Substitutions in a minibinder against a Saprospira DUF7793 protein

The target is a DUF7793 domain-containing protein from Saprospira: MIQILVRTMAKKIDSFGQLEYWLLDNGILKVQSTQNLAKTQELSLEEIKHSLAVQQKVYEMTSKKVRMLADLASMSKLSTEARQYGKTAESQKATECVLGYALLASSLFSRMTGNILLGLYQQKYPVKLFKTEEQAIAWLLSLED

The starting design is a three-helix minibinder of 63 residues: DEEEEKFEEIERKYVEKLKDSDLDDETKFEIIEEMAEELGKVVGSNPELTAILRILPFFLFFV

This is the structural model for those sequences.
């Protein structure tokens, strides 16, 4: 009998616009782009609102703060409207369900820059950059509510 | 490494600008966008630009 290596399963629980939302069997919510990013497309206000709604829905389903994973290489930049929405009390309240946020960054330069910028500002929950998904998952699972 | 040294010089320049306590958030975004453009010139493509811009809104909004 051939041994089949069983990996952590992921279920796509939603998609909206450019974004897909995958719930891993360890409870991590992964956000990634679809394959069809155009260089000129930005993440819209509605896509950001939907993303916050999905993480809130996962929180409500599980009664546990949400461990977030995002692949930066697969994401577009935010539109001006989406960026300004992040300053609102509504959006900030919607992020209270986050336990921690791991960011995948493929290049050393992206991680160096991201870590410097993260060091300049205080975050409301742990945020960290990783080269590999395995490292990110291990770190996310180490976080305690 | 000459490429890494140029990258670090650009980073130091923009980090110093970002330490100014009088900056509003929109000015911080503009400085970081300029930083990403300059870093992109050093490394020849802009995956770092995209990554930096994706990171900042999540974290500046919570500071």
């Amino acid at each position: 009998m051939i041994q089949i290596l069983v990996r952590t399963m992921a279920k796509k629980i939603d998609s909206f616009g450019q974004l897909e939302y995958w719930l891993l069997d360890n409870g991590i919510l992964k956000v990634q782009s679809t394959q069809n990013l155009a260089k000129t497309q930005e993440l819209s206000l509605e896509e950001i609102k939907h993303s916050l709604a999905v993480q809130q829905k996962v929180y409500e389903m599980t009664s546990k703060k949400v461990r977030m994973l995002a692949d930066l290489a697969s994401m577009s930049k935010l539109s001006t409207e989406a960026r300004q929405y992040g300053k609102t009390a509504e959006s900030q309240k919607a992020t209270e369900c986050v336990l921690g946020y791991a960011l995948l960054a493929s290049s050393l330069f992206s991680r160096m820059t991201g870590n410097i910028l993260l060091g300049l500002y205080q975050q409301k929950y742990p945020v960290k950059l990783f080269k590999t998904e395995e490292q990110a998952i291990a770190w996310l699972l180490s976080l305690e509510d | 490494d000459e490429e890494e040294e140029k990258f670090e010089e650009i980073e130091r320049k923009y980090v110093e600008k970002l330490k100014d306590s009088d900056l509003d958030d929109e000015t911080k975004f503009e400085i970081i966008e300029e930083m990403a453009e300059e870093l992109g010139k050093v490394v020849g493509s802009n995956p770092e630009l995209t990554a930096i811009l994706r990171i900042l809104p999540f974290f500046l909004f919570f500071v």

The site combines hydrophobic surface with basic side chains. The binder's first helix lies along target Phe109, Thr113 and Leu120, its second pairs glutamates with target Arg83, and its third reaches target Leu72, Lys77, Leu103, Leu117 and Val127 before ending in a short loop. All structures, and all gains, losses and neutral results, are computed rather than measured. Each trial modifies the working design, the best so far, and only improvements are carried forward.

Trial 1 combines E3L and E48Q. Glu3 in helix 1 has no lasting contact, while Glu48 in helix 3 grazes target Ser107 and Ser110. The pair is predicted to be tolerated, without gain. Gln48 meets target Ala73 and hydrogen-bonds to Ser106, suggesting that an amide serves about as well as a carboxylate among these serines.

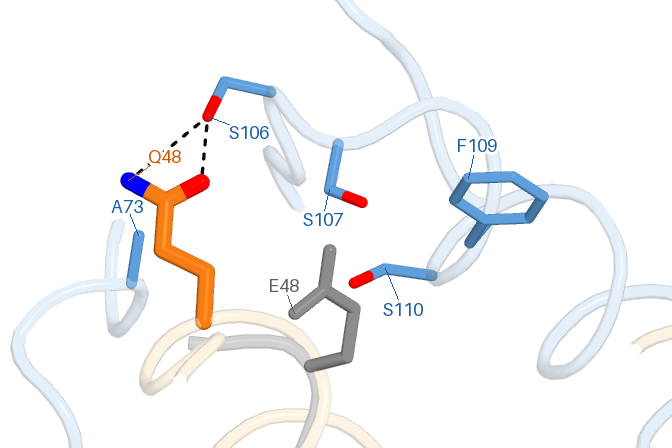
E48Q beside target Ala73 and Ser106, with the old side chain gray, the new one orange and target residues blue. In every panel, a dashed line is a polar contact in that particular model; a bond that most other predictions lack is treated as absent in the text.

Trial 2 changes the same glutamate, E48H, together with R54L in helix 3, where Arg54 rests on target Lys77. The predicted effect is damaging. No reliable binding arrangement emerges, and neither substitution can be blamed alone.

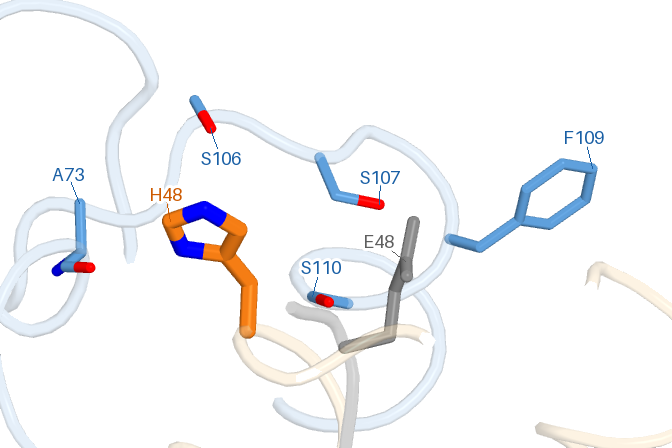
E48H near target Ser106, Ser107 and Ser110.

In trial 3, R54D reverses the charge beside target Lys77, and P57F replaces a helix 3 proline with no regular partner. This too is predicted to be damaging, and the binder's placement is uncertain. An acid near the lysine apparently does not guarantee a useful salt bridge.

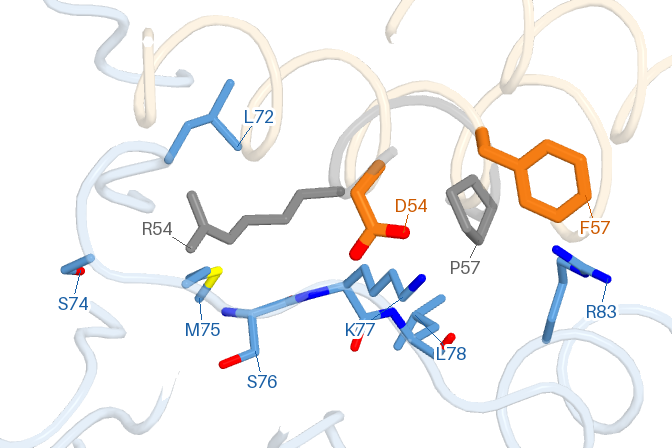
R54D and P57F, laid onto the earlier pose, near target Lys77, Leu78 and Arg83.

Trial 4, I55A, shortens a helix 3 residue lying against target Leu72. The substitution is predicted to be damaging. Ala55 only brushes that leucine, and new helix 1 contacts with target Phe109 and Ile116 seem not to repay the lost hydrophobic bulk.

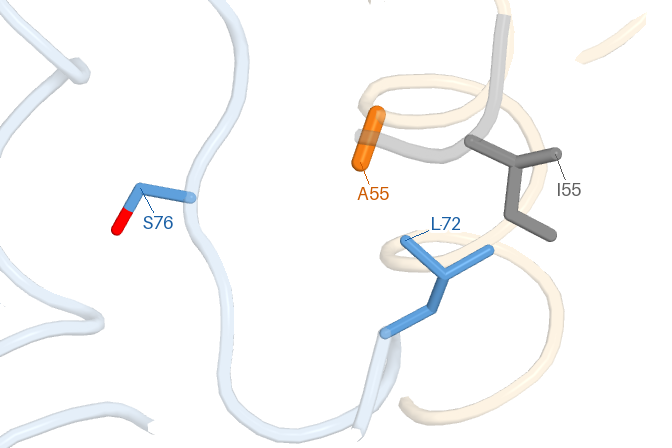
I55A near target Leu72 and Ser76, with the old binder laid onto the new pose.

Trial 5 makes F7L in helix 1, where Phe7 leans on target Phe109. Leucine is predicted to be damaging. The complex cannot be modelled with confidence, but a smaller aliphatic group may be a poor replacement for contact between aromatic rings.

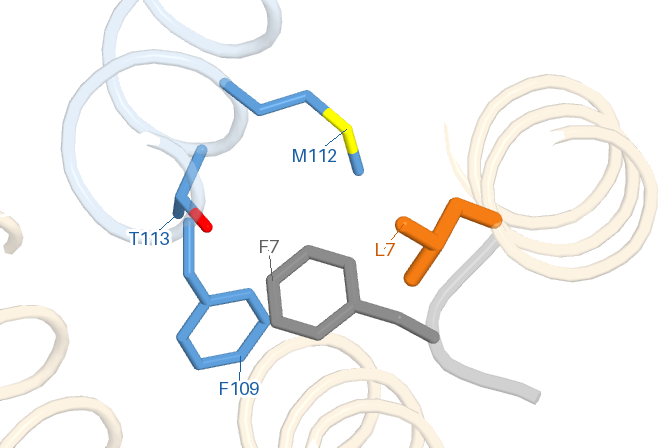
F7L beside target Phe109, Met112 and Thr113.

Trial 6 joins D25E, at a helix 2 position without steady contact, to A51L in helix 3, where alanine skims target Leu72. Together they are predicted to be severely damaging, leaving no dependable pose. Leucine might crowd the interface, although its effect is not isolated.

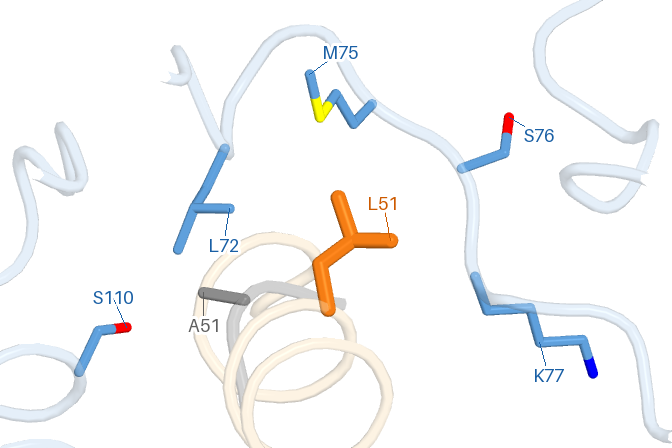
A51L near target Leu72, Met75 and Ser76.

Trial 7, F7M with F29L, removes the rings that meet target Phe109 and, from helix 2, target Arg83. The combination is predicted to be damaging. It yields no trustworthy structure, but fits a preference for an aromatic residue at binder position 7.

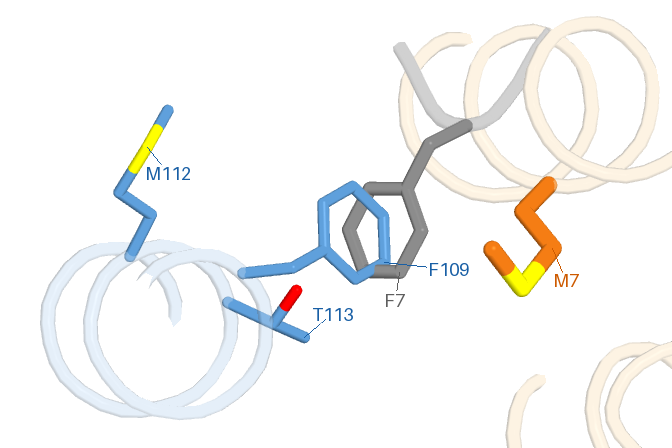
F7M beside target Phe109, Met112 and Thr113.

In trial 8, E8A trims a helix 1 glutamate that scarcely reaches target Met112. Alanine is predicted to be tolerated, with little change. It keeps no steady contact, so the position is probably peripheral.

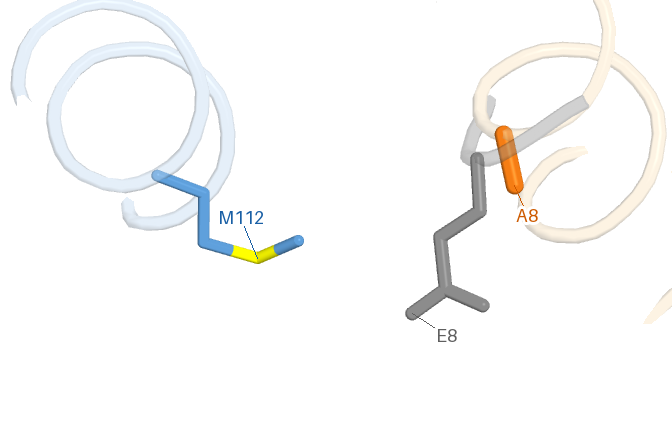
E8A near target Met112.

Trial 9, F59Y, adds a hydroxyl to the helix 3 ring seated on target Leu103 and Val127. The addition is predicted to be damaging. No convincing pose results; burying a polar group among these hydrophobic side chains is plausibly costly.

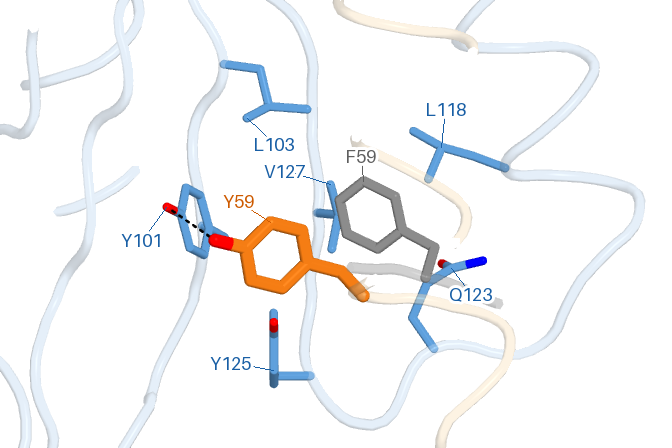
F59Y among target Tyr101, Leu103 and Val127.

Trial 10 pairs F7Y, at the contact with target Phe109, with V63Q at the binder's otherwise unengaged last residue. The pair is predicted to be strongly advantageous, and both enter the working design. Tyr7 retains the ring contact and hydrogen-bonds to the target's Phe109 backbone and to Thr113, while Gln63 lies against target Lys124. Binder Val15 and Met35 also gain target Ile116 and Leu117, respectively. This hydroxyl probably benefits from finding polar partners, though the two substitutions are not separated.

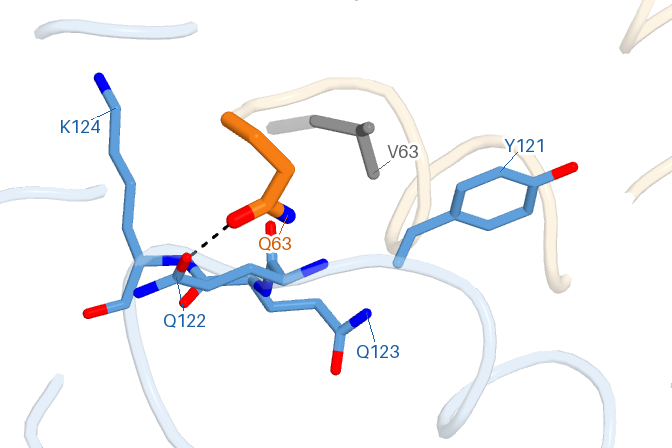
V63Q near target Gln122, Gln123 and Lys124.

Trial 11 introduces R54Y beside target Lys77 and L60V in the terminal loop, where Leu60 covers target Leu117, Leu118 and Tyr121. The predicted result is severely damaging. Tyr54 only grazes target Leu78, Val60 keeps just target Tyr121, and helix 1 loses some packing. Either the lost arginine or valine's shorter reach could contribute.

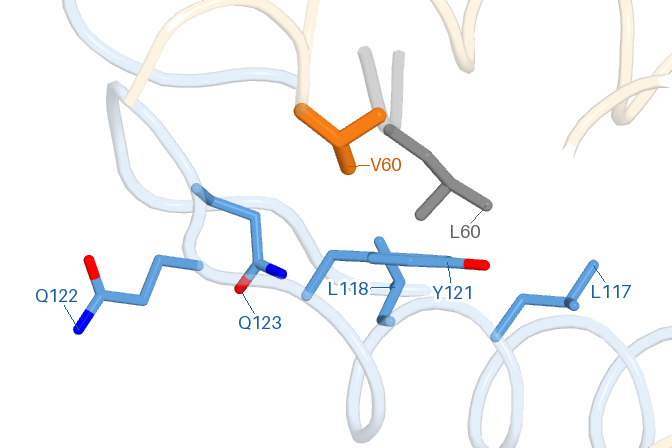
L60V beside target Leu117, Leu118 and Tyr121.

Trial 12 alters the contact with target Lys77 alone, through R54H. Histidine is predicted to be highly damaging. It touches target Lys77, Leu78 and Arg83 and hydrogen-bonds to the Leu78 backbone, but the binder shifts, and its Phe29 and Met35 lose target Arg83 and Leu117. Arginine's long, flexible, charged side chain may support the overall arrangement, consistent with every replacement tried here.

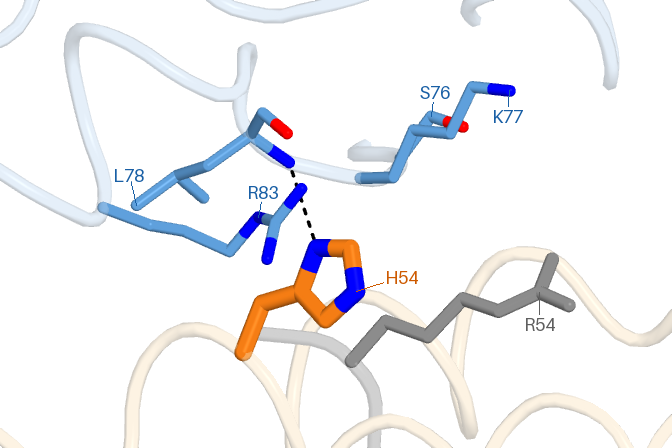
R54H among target Lys77, Leu78 and Arg83.

In trial 13, Q63N shortens the amide resting on target Lys124. The change is predicted to be tolerated, and Gln63 stays. Asn63 makes only glancing contacts, suggesting that close packing at the terminus matters little.

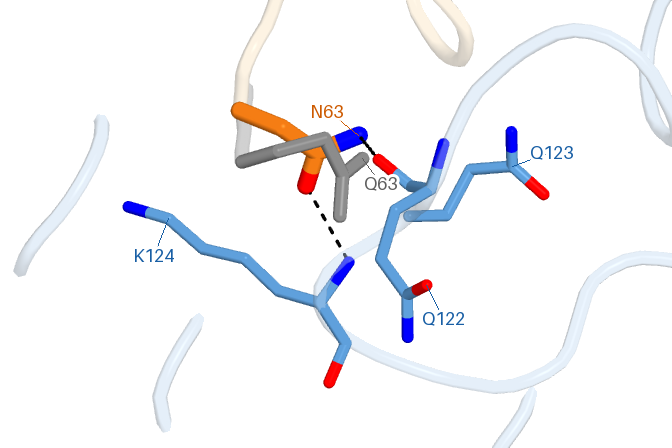
Q63N near target Gln122, Gln123 and Lys124.

Trial 14 combines I55A and L56A in helix 3. Ile55 now touches target Leu43 and Leu78, and Leu56 covers target Gly114, Leu117 and Leu118. The double truncation is predicted to be severely damaging. The binder has no reliable placement, probably because alanines cannot fill this hydrophobic surface.

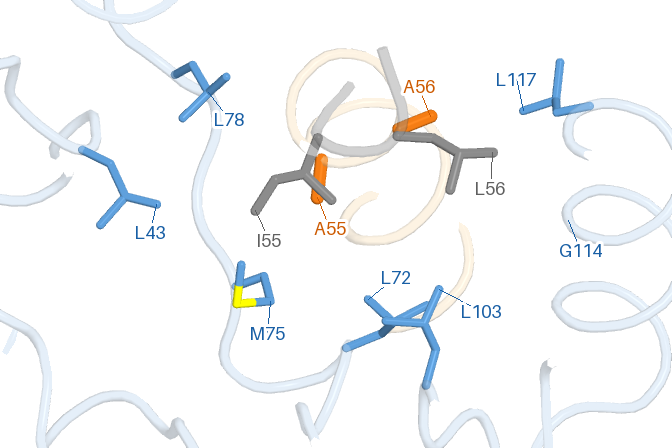
I55A and L56A among target Leu43, Leu78, Gly114 and Leu117.

Trial 15 makes L53Q and F58I in helix 3, where Leu53 meets target Thr113 and Phe58 spans target Ile48 and Leu78. These are predicted to be strongly damaging. Gln53 keeps its partner, but Ile58 loses target Ile48 and contacts rearrange elsewhere. The missing ring is a plausible cause, though added polarity may also matter.

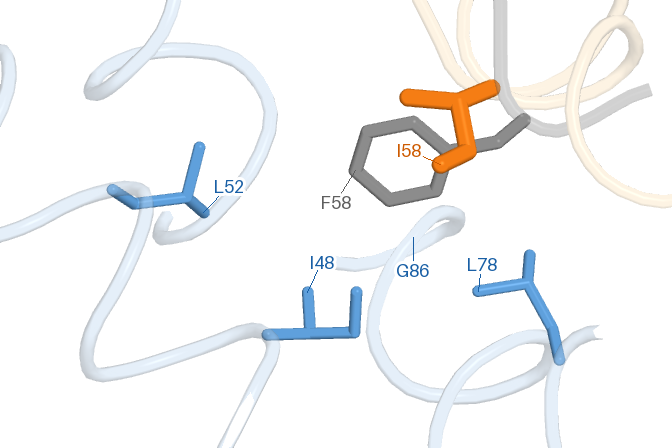
F58I near target Ile48, Leu52 and Leu78.

Trial 16, F61Y, modifies a terminal loop residue with no persistent target contact. Tyrosine is predicted to be advantageous and joins the working design. It hydrogen-bonds to target Gln92, lies along target Gln122, Gln123 and Lys124, and pairs its backbone with that of Gln122. The hydroxyl likely anchors the ring in this polar patch, outweighing binder Leu60's lost contacts with target Leu117 and Leu118.

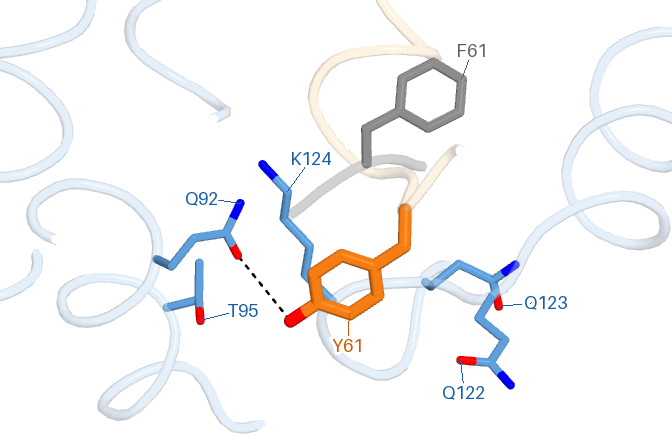
F61Y beside target Gln92, Gln122 and Lys124.

Trial 17 applies I55A to this design, in which Ile55 only skims target Leu43, Lys77 and Leu78. The substitution is predicted to be severely damaging. Ala55 brushes target Leu72, and local contacts hardly explain so large an effect. Binder Ile32 and Met35 lose target Leu117, and Phe58 loses its backbone hydrogen bond to target Lys124, so isoleucine may help position other parts of the binder.

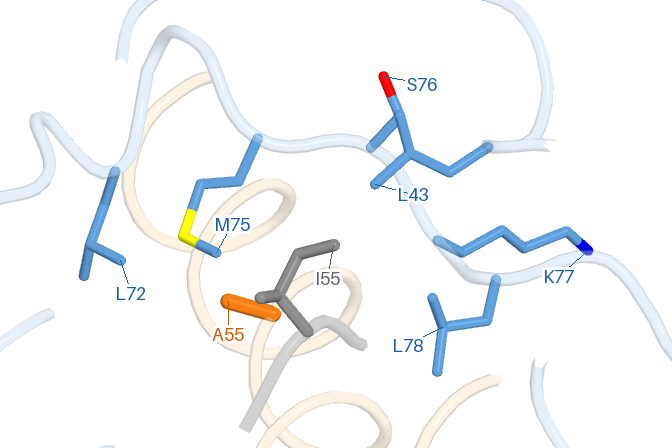
I55A near target Leu43, Leu72 and Leu78.

Trial 18 couples I55A, at that same light contact, with I52V, shortening a helix 3 residue on target Ala105. The pair is predicted to be highly damaging. Val52 meets target Ser110 instead, Ala55 grazes target Leu72 and Ser76, and binder Arg54 loses target Ser76. Since I55A alone is very costly, valine's share is unclear.

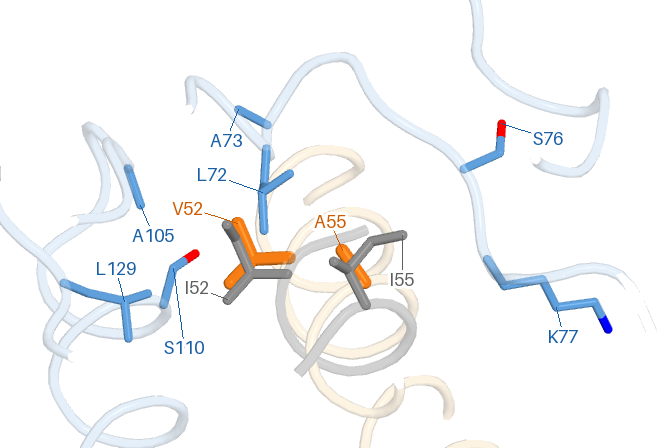
I52V and I55A near target Leu72, Ser76, Ala105 and Ser110.

The best design overall carries F7Y, F61Y and V63Q, with a confidently modelled interface and a large predicted advantage over the start: DEEEEKYEEIERKYVEKLKDSDLDDETKFEIIEEMAEELGKVVGSNPELTAILRILPFFLYFQ

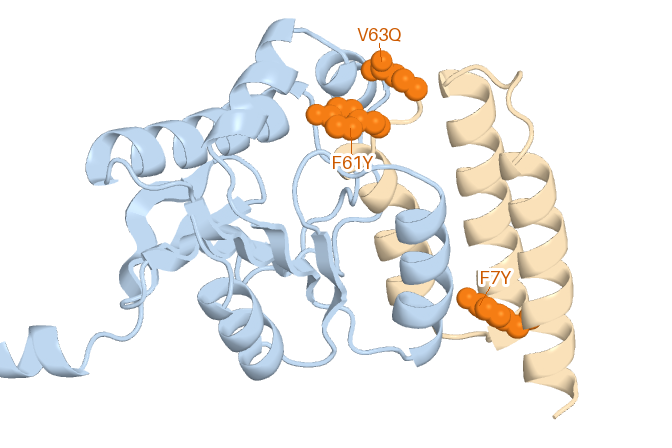
The final complex, with the target pale blue, the binder pale orange and the side chains of F7Y, F61Y and V63Q as orange spheres.

The predictions favor a binder whose third helix supplies substantial hydrophobic side chains: Leu56 against target Leu117 and Leu118, Phe58 against target Ile48 and Leu78, Phe59 against target Leu103 and Val127, and Ile55 even where its contacts look slight. They favor arginine at position 54, beside target Lys77, and tyrosine at positions 7 and 61, where target Thr113 and Gln92 offer hydrogen bonds. Binder positions 8 and 63 allow some variation, as do 3 and 48 when changed together to leucine and glutamine. The predictions argue against a hydroxyl at 59, a nonaromatic residue at 7, alanine at 55 and replacement of Arg54. On the weaker evidence of paired substitutions, they also favor keeping position 51 small and preserving the bulk of Leu56, Phe58 and Leu60.